# Substitutions in a minibinder against a cupin type-2 domain-containing protein

Target, a cupin type-2 domain-containing protein: MKTFKMISISLLGLFLALSANVRAQDPITAAPNVYKKVILDNDKVRVMQVEFAPGDVAPWHSHPDHFAYALTDGKLEITDKDKSPVVAEIKAGEALFLNATTHMAKNIGETTLKMIVTELKATKKN

Starting minibinder, 81 residues: ENQIYVIKNPETIFKLLFLIAALAALEGNDELFDLVVDIMYELFGEELAEKYLKKFKDEEYEDEEELIEAMIEVIKKDIEQ

In silico complex, binder last:
């Protein structure tokens, strides 16, 4: 109740600011050089082709729970919001699972990392 | 704390690939389906991969949405172990 009253002030200017601040930072928009292609997107999942050349950065973006199946060997530095960086070393044929988060990622390896990323959308049984 | 779980168990990887192939087949996405099938053949051999893919293609699913949700939960349980 209290937050609704605070939101209604200065409608036009606040609307533009809120629209910019409220929109989730989608990986396709934030990191188009890394999130190369949406292969499948339905009400359950979104599957994307992901490619990090050496030194590539996926700027801050948000995911639901997601898997990243590795097509190649790779070494990612992943930084969740308000946390220290974590290094994930992965071999081709392995996968990462990450819970829903806002993070950035950098390829700190010397080779291109290719992955198939599958986001798991929230669903209702009923 | 950042929780990144590395999945190395072949059975769990198989389930993940099968899930993606099933999703591709349901959506009629031949490109994704072919990619995943090639990966499954490389990792598990053609005979085993075809057995499970044929089962999915040949079966009528009364509730594909529920099947996909069940597969996701099975994979997530594998990761927790």
């Amino acid at each position: 109740m209290k937050t609704f009253k605070m939101i209604s002030i200065s409608l036009l200017g606040l609307f533009l600011a809120l629209s910019a601040n409220v929109r989730a930072q989608d990986p396709i928009t934030a990191a188009p050089n890394v999130y190369k292609k949406v292969i499948l997107d339905n009400d359950k999942v979104r599957v994307m082709q992901v490619e990090f050349a050496p030194g590539d950065v996926a700027p801050w973006h948000s995911h639901p729970d997601h898997f990243a199946y590795a097509l190649t060997d790779g070494k990612l530095e992943i930084t969740d919001k308000d946390k220290s960086p974590v290094v994930a070393e992965i071999k081709a044929g392995e996968a990462l699972f990450l819970n829903a988060t806002t993070h950035m990622a950098k390829n700190i390896g010397e080779t291109t990392l290719k992955m198939i990323v599958t986001e798991l959308k929230a669903t209702k049984k009923n | 704390e950042n929780q990144i779980y590395v999945i190395k168990n072949p059975e769990t990887i198989f389930k993940l690939l099968f899930l993606i192939a099933a999703l591709a087949a349901l959506e009629g996405n031949d490109e994704l389906f072919d990619l995943v099938v090639d990966i499954m053949y490389e990792l598990f051999g053609e005979e085993l991969a075809e057995k499970y893919l044929k089962k999915f293609k040949d079966e009528e699913y009364e509730d594909e949405e529920e099947l996909i949700e069940a597969m996701i939960e099975v994979i997530k349980k594998d990761i927790e172990q």

The site is a largely hydrophobic surface of target strands, including Phe67, Tyr69, Leu96 and Phe97, bordered by charged residues. The binder pairs its strand with the backbone of target Ala95 and Phe97 and lays helices 1, 2 and 4 across the site. All structures and binding outcomes here are computed, and none comes from an assay.

Each step modifies the best design so far. Residues belong to the binder unless identified as the target's.

## Step 1: N29D and L35E

Loop residue Asn29 hydrogen-bonds to the backbone of target Ile39, and Leu35 in helix 2 grazes target Ile116. With N29D and L35E, the binder is predicted to be far looser than the starting design, which is retained.

Asp29 only brushes target Ile39 and Leu40, and Glu35 scarcely reaches target Gln49. Aspartate cannot replace the amide as a hydrogen-bond donor, and both substitutions put charge near hydrophobic surface, so either could be responsible.

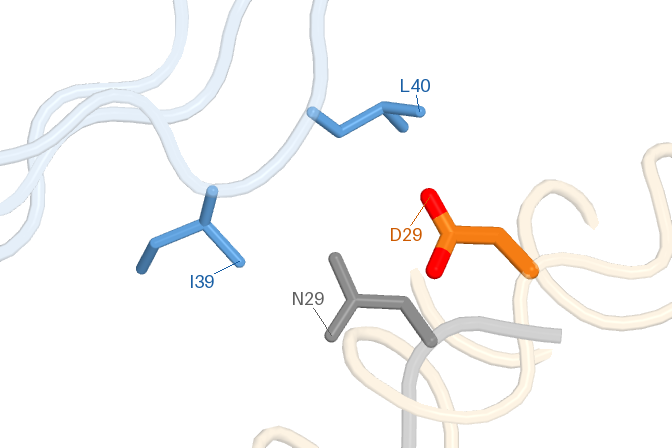
N29D beside target Ile39 and Leu40, with the old side chain in gray, the new one in orange and target residues in blue. Only one of the repeated predictions is pictured each time, with dashes for its possible hydrogen bonds; the text goes by what most predictions agree on, which may be fewer bonds.

## Step 2: I75M

Ile75 in helix 4 rests against target Phe67. The I75M variant is expected to bind about as well as the starting design and is not kept.

Met75 contacts target Phe67 and Phe97. A flexible aliphatic chain seems to fit these rings without offering a net advantage.

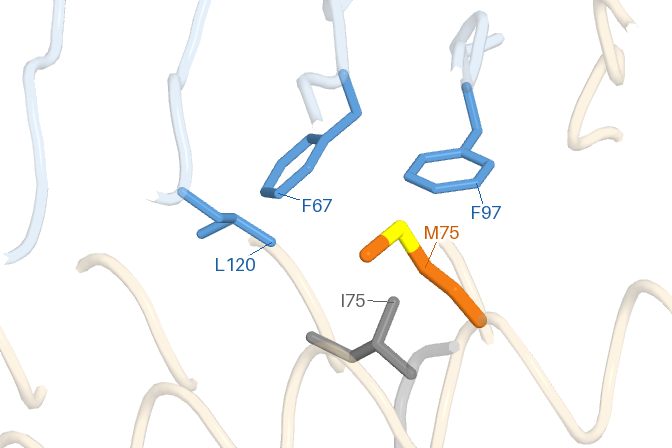
I75M with target Phe67, Phe97 and Leu120.

## Step 3: V6I and N29M

Val6 in the strand lies against target Leu96, while Asn29 bonds to the backbone of target Ile39. Relative to the starting design, V6I and N29M make the modelled interaction weaker, and both are dropped.

Ile6 keeps the same partner, whereas Met29 merely skims target Ile39 and Leu40. The missing hydrogen bond is a plausible cause, although the substitutions are not tested separately.

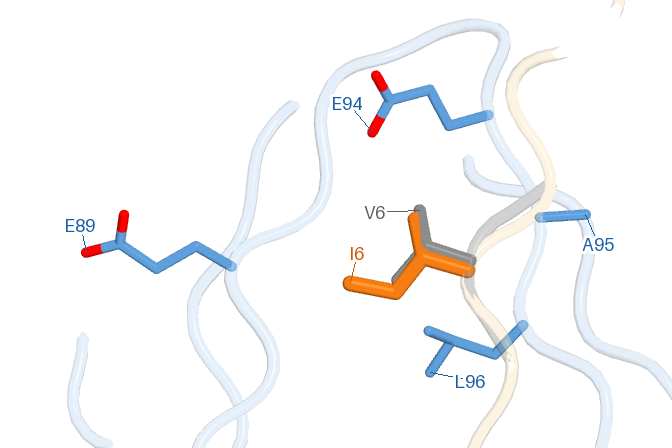
V6I with target Glu89, Glu94, Ala95 and Leu96.

## Step 4: I7M

Ile7 in the strand touches target Phe67 and Ala95 and pairs with the latter's backbone. If the binder acquires I7M, the complex is predicted to be about as stable as before, so isoleucine stays.

Met7 preserves the backbone bond and packing at target Ala95 but loses target Phe67, suggesting that this ring contact is dispensable at position 7.

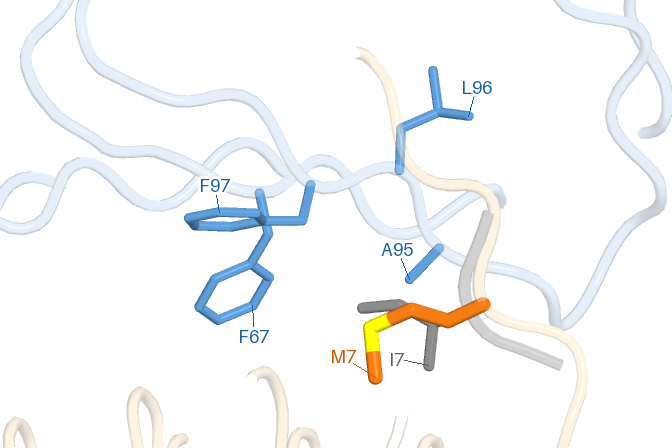
I7M with target Phe67, Ala95, Leu96 and Phe97.

## Step 5: I7S and N29W

I7S alters the strand residue that meets target Phe67 and Ala95, and N29W replaces the amide bonded to target Ile39. The pair greatly impairs predicted binding and is discarded.

The variant cannot be placed reliably on the target, so its contacts are unknown. Serine may leave the strand poorly packed, or tryptophan may be too bulky for the loop.

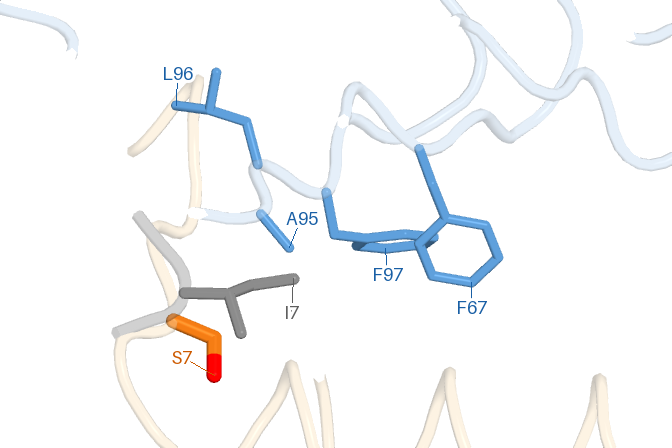
I7S with target Phe67, Ala95, Leu96 and Phe97.

## Step 6: K8H

Lys8, in the loop after the strand, leans on target Glu94. With K8H, the binder is predicted to be tighter, and this variant becomes the best design so far.

His8 hydrogen-bonds to target Glu94. The shorter, more rigid side chain may present a donor to the carboxylate better than lysine does. Other contacts also shift and may contribute: Ile20 gains target Phe67 and Leu23 gains target Leu40, while Glu69 loses its salt bridge to target Lys44.

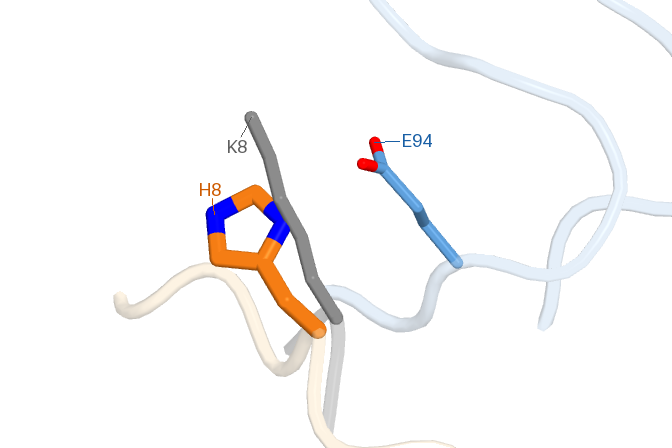
K8H with target Glu94.

## Step 7: Q3G and L43E

Loop residue Gln3 lightly touches target Asp80 and Phe97 through Asn99, and Leu43 in helix 2 covers target Gly93. The variant carrying Q3G and L43E is expected to bind less avidly than the best design so far and is set aside.

Gly3 gains backbone hydrogen bonding to target Asn99, while Glu43 only grazes target Tyr69. Lost leucine packing or a more flexible loop could outweigh that gain.

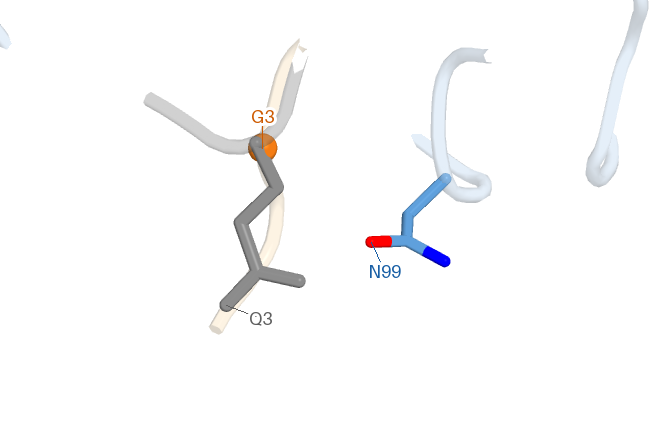
Q3G with target Asn99.

## Step 8: N2G and E27R

Loop residue Asn2 contacts target Val86, and Glu27 in helix 1 lies on target Leu40 and hydrogen-bonds to target Asn42. Relative to the best design so far, N2G and E27R make the computed interaction much weaker, and neither is kept.

Gly2 has no persistent partner, and Arg27 hardly reaches target Asn42. Both positions give up contacts, so the cost may come from either end of the interface.

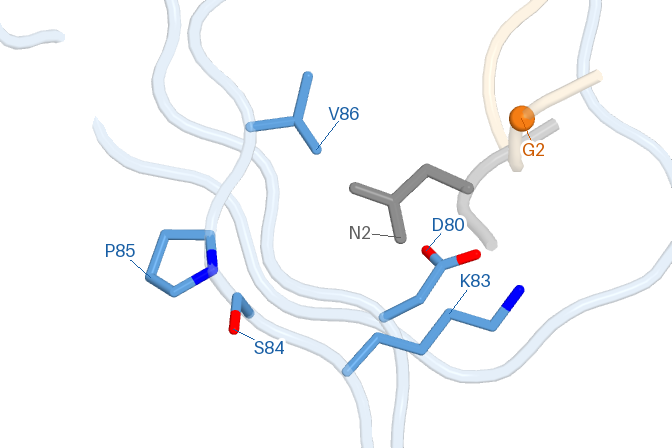
N2G with target Asp80, Lys83, Ser84, Pro85 and Val86.

## Step 9: E31Q and E65D

Glu31 in helix 2 forms a salt bridge with target Lys37 and touches target Ile39, while Glu65 in helix 4 brushes target Lys44. With E31Q and E65D, the complex is predicted to be about as stable as before, and the pair is not adopted.

Gln31 retains the packing but loses the salt bridge, and Asp65 forms one with target Lys44. These changes may cancel, or both may matter little.

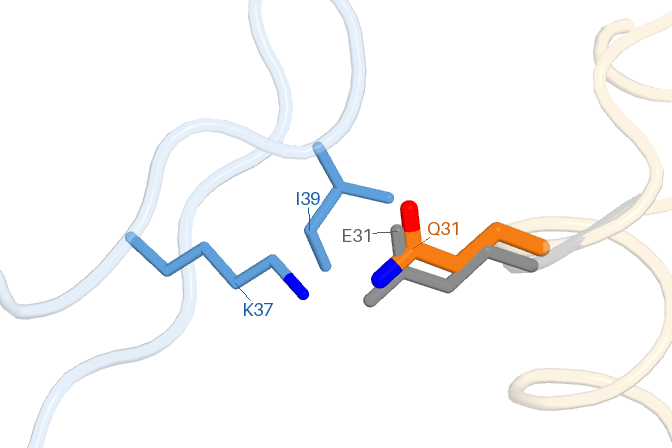
E31Q with target Lys37 and Ile39.

## Step 10: L43K

L43K puts a positive charge in helix 2, where leucine covers target Gly93. The substitution sharply impairs predicted binding and is not carried forward.

Lys43 still meets target Gly93, so the local contact does not explain the drop. Elsewhere, Ile20 loses target Phe67 and Glu64 loses a hydrogen bond to target Asn42, which may indicate altered seating of the binder.

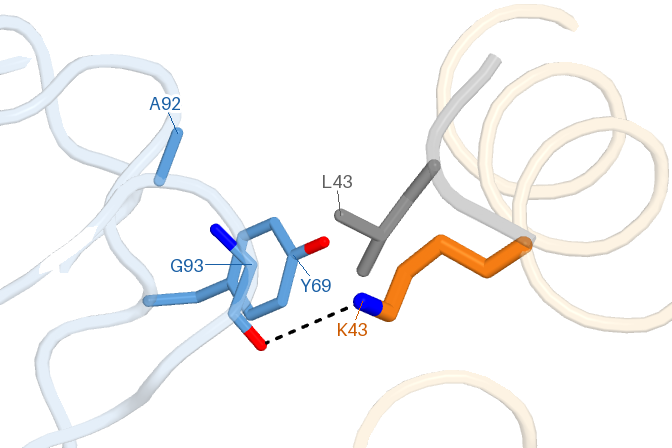
L43K with target Tyr69, Ala92 and Gly93.

## Step 11: I68R and I72M

In helix 4, Ile68 contacts target Lys44 and Val45, and Ile72 just reaches target Leu120. With I68R and I72M, the binder is predicted to be tighter, and both join K8H in the best design so far.

Arg68 keeps the old partners, adds target Leu120 and hydrogen-bonds to target Thr123. Met72 spreads across target Asp65, Phe97 and Leu120. The longer chains appear to cover surface beyond the reach of isoleucine, although neither can be credited alone.

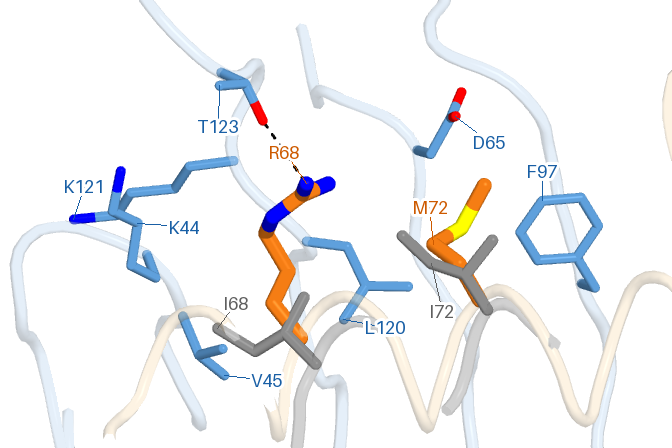
I68R and I72M with target Lys44, Val45, Asp65, Phe97, Leu120, Lys121 and Thr123.

## Step 12: I75W

Ile75 in helix 4 now sits against target Phe67 and Phe97. The I75W variant is expected to bind far less avidly than the best design so far and is rejected.

Trp75 retains only target Phe97, and Ile79 loses its contact with that ring. Since methionine is tolerated at position 75 in step 2, the rigid bulk of the indole is the likely problem.

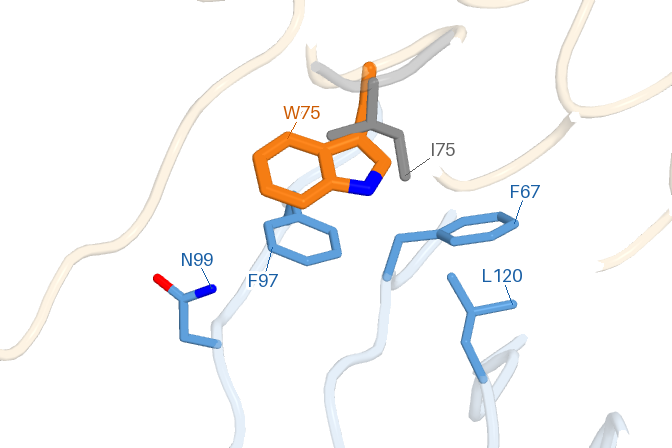
I75W with target Phe67, Phe97, Asn99 and Leu120.

## Step 13: L16F

Leu16 in helix 1 abuts target Phe67. Relative to the best design so far, L16F makes the modelled interaction weaker, so leucine remains.

Phe16 reaches target Thr118 and Leu120 as well, but Ile20 and Met71 both lose target Phe67. The new ring may gain its contacts by displacing well-placed neighbours.

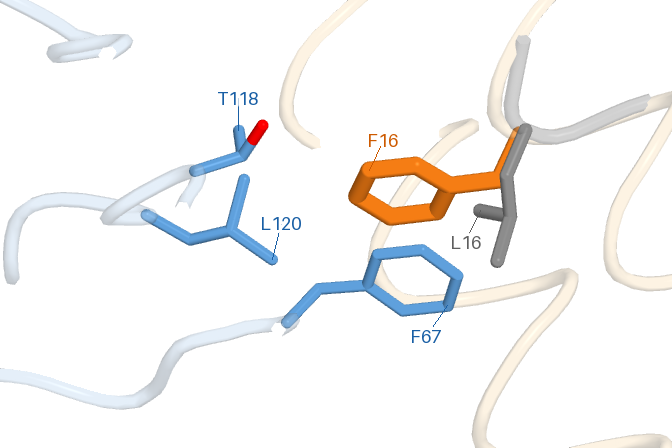
L16F with target Phe67, Thr118 and Leu120.

## Step 14: Q3N and L32Q

Loop residue Gln3 now contacts target Asp80 and Lys83, and Leu32 in helix 2 nestles among target Ile39, Leu40 and Val47. If the binder acquires Q3N and L32Q, the complex is predicted to be much less stable, and both are dropped.

Asn3 only skims target Phe97 through Asn99. Gln32 loses target Val47, and nearby Asn29 loses its bond to target Ile39. A polar amide probably suits this hydrophobic patch poorly, though Q3N may share the cost.

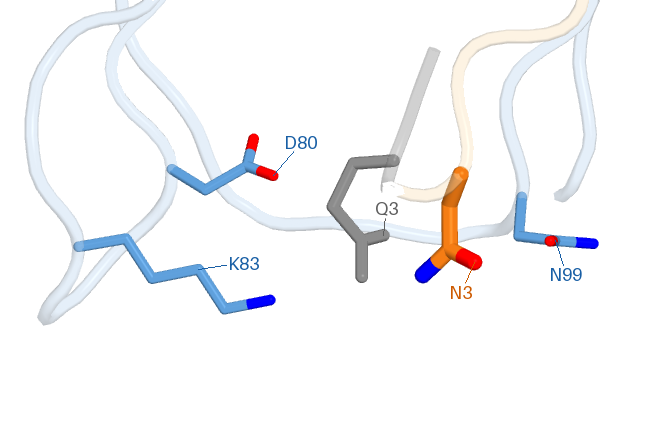
Q3N with target Asp80, Lys83 and Asn99.

## Step 15: L17M

Leu17 in helix 1 rests on target Tyr69. L17M leaves predicted binding essentially unchanged and is not kept.

Met17 meets the same ring, which suggests that either of these similarly sized hydrophobic side chains serves here.

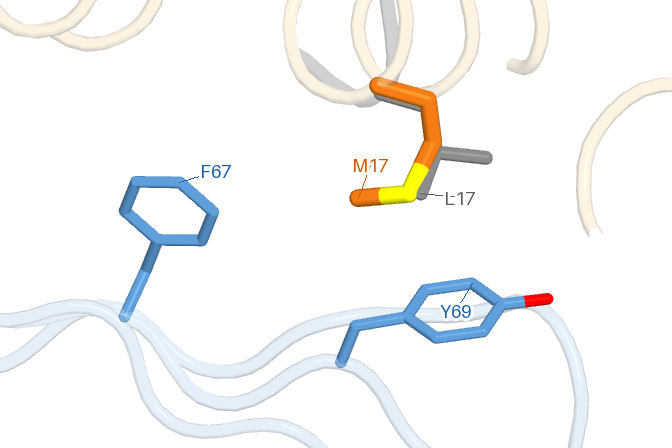
L17M with target Phe67 and Tyr69.

## Step 16: Y5I and I7R

Strand residues Tyr5 and Ile7 engage target Phe97 and Ala95, respectively, through packing and backbone hydrogen bonds. With Y5I and I7R, the binder is predicted to be far looser, and the variant is discarded.

No dependable binding geometry emerges, so contacts cannot be assigned. Removing the aromatic ring or adding charge to a hydrophobic position might disrupt strand pairing. The latter would fit the tolerance of methionine at position 7 and the poor result of the pair containing I7S.

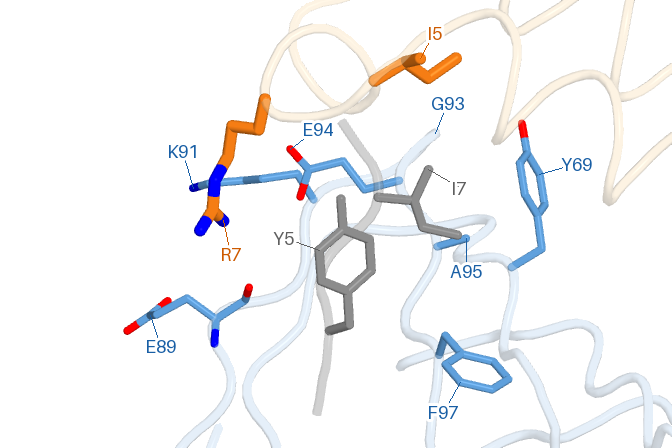
I7R and Y5I, overlaid on the earlier design's pose, with target Tyr69, Glu89, Lys91, Gly93, Glu94, Ala95 and Phe97.

## Step 17: E1S and L43K

The backbone of N-terminal Glu1 hydrogen-bonds to target Lys83, and Leu43 in helix 2 now contacts target Tyr69 and Gly93. The variant carrying E1S and L43K is expected to bind more avidly and becomes the best design so far.

Ser1 only brushes target Lys83, and Lys43 lightly touches target Tyr69, Leu71 and Ala92. These sparser contacts do not explain the gain. L43K alone is strongly unfavorable in step 10, so the difference may reflect E1S, the intervening helix 4 substitutions or their combination.

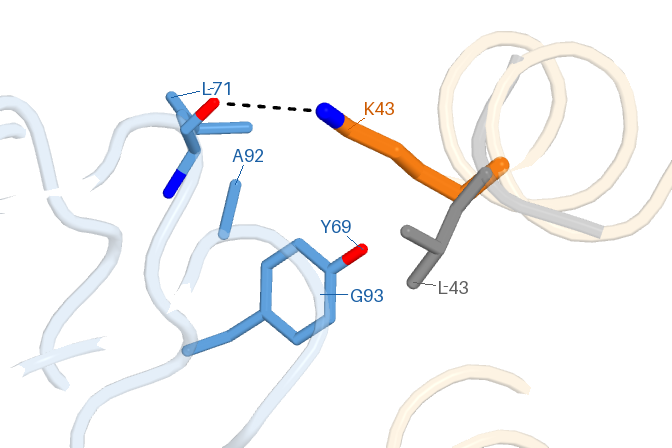
L43K with target Tyr69, Leu71, Ala92 and Gly93.

## Step 18: Q3H

Loop residue Gln3 now makes only glancing contact with target Asp80, Lys83 and Phe97 through Asn99. Relative to the best design so far, Q3H makes the computed interaction neither clearly stronger nor weaker, and glutamine stays.

His3 remains just within reach of target Phe97 through Asn99, so neither side chain seems to contribute much.

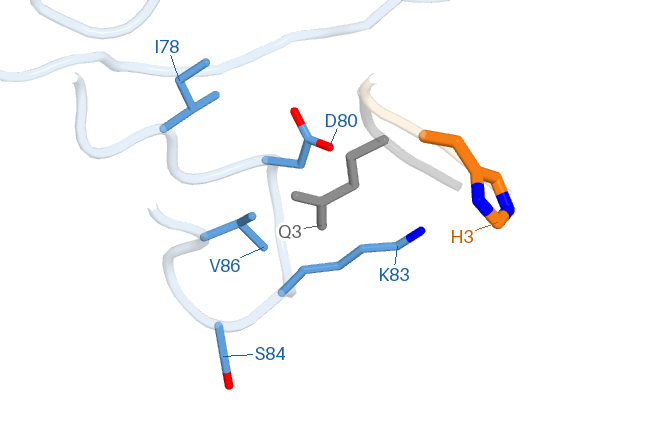
Q3H with target Ile78, Asp80, Lys83, Ser84 and Val86.

## The design with E1S, K8H, L43K, I68R and I72M

The best design overall comes from step 17: SNQIYVIHNPETIFKLLFLIAALAALEGNDELFDLVVDIMYEKFGEELAEKYLKKFKDEEYEDEEELREAMMEVIKKDIEQ

It is predicted to bind far better than the starting design, and its interface is modelled with confidence.

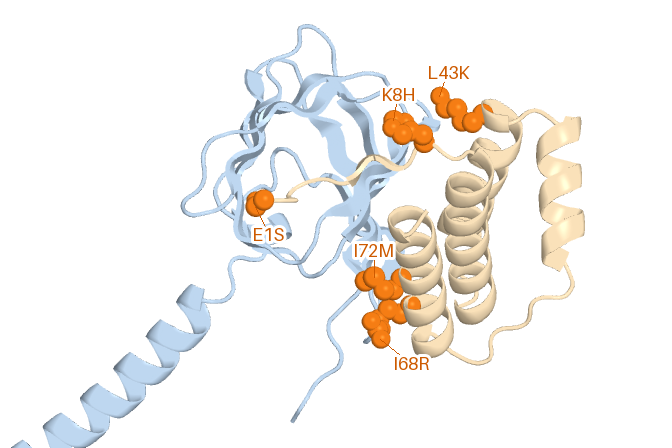
The final complex, with the target in pale blue, the binder in pale orange and the side chains that differ from the start as orange spheres.

## What the target wants from a binder

The predictions favor a strand that pairs with target Ala95 and Phe97, with tyrosine at position 5, isoleucine or methionine at 7, and Ile4 and Val6 over target Leu96. Just beyond it, histidine is preferred to lysine at position 8, facing target Glu94.

Around target Phe67, Tyr69 and Phe97, they favor aliphatic side chains at positions 16, 17, 20, 75 and 79, with methionine tolerated at 17 and 75. The long chains of Arg68 and Met72, taken together, extend coverage around target Leu120. Near target Ile39, Leu40 and Asn42, the favored arrangement is hydrophobic Leu32 with hydrogen bonds from Glu27 and Asn29, although the evidence comes from paired substitutions.

The predictions argue against phenylalanine at 16 and tryptophan at 75 and, less directly, against polar residues at 7 or 32 and replacement of Asn29. Peripheral salt bridges appear more adaptable, whereas lysine at 43 is favored only alongside other substitutions and should not be assumed to help alone.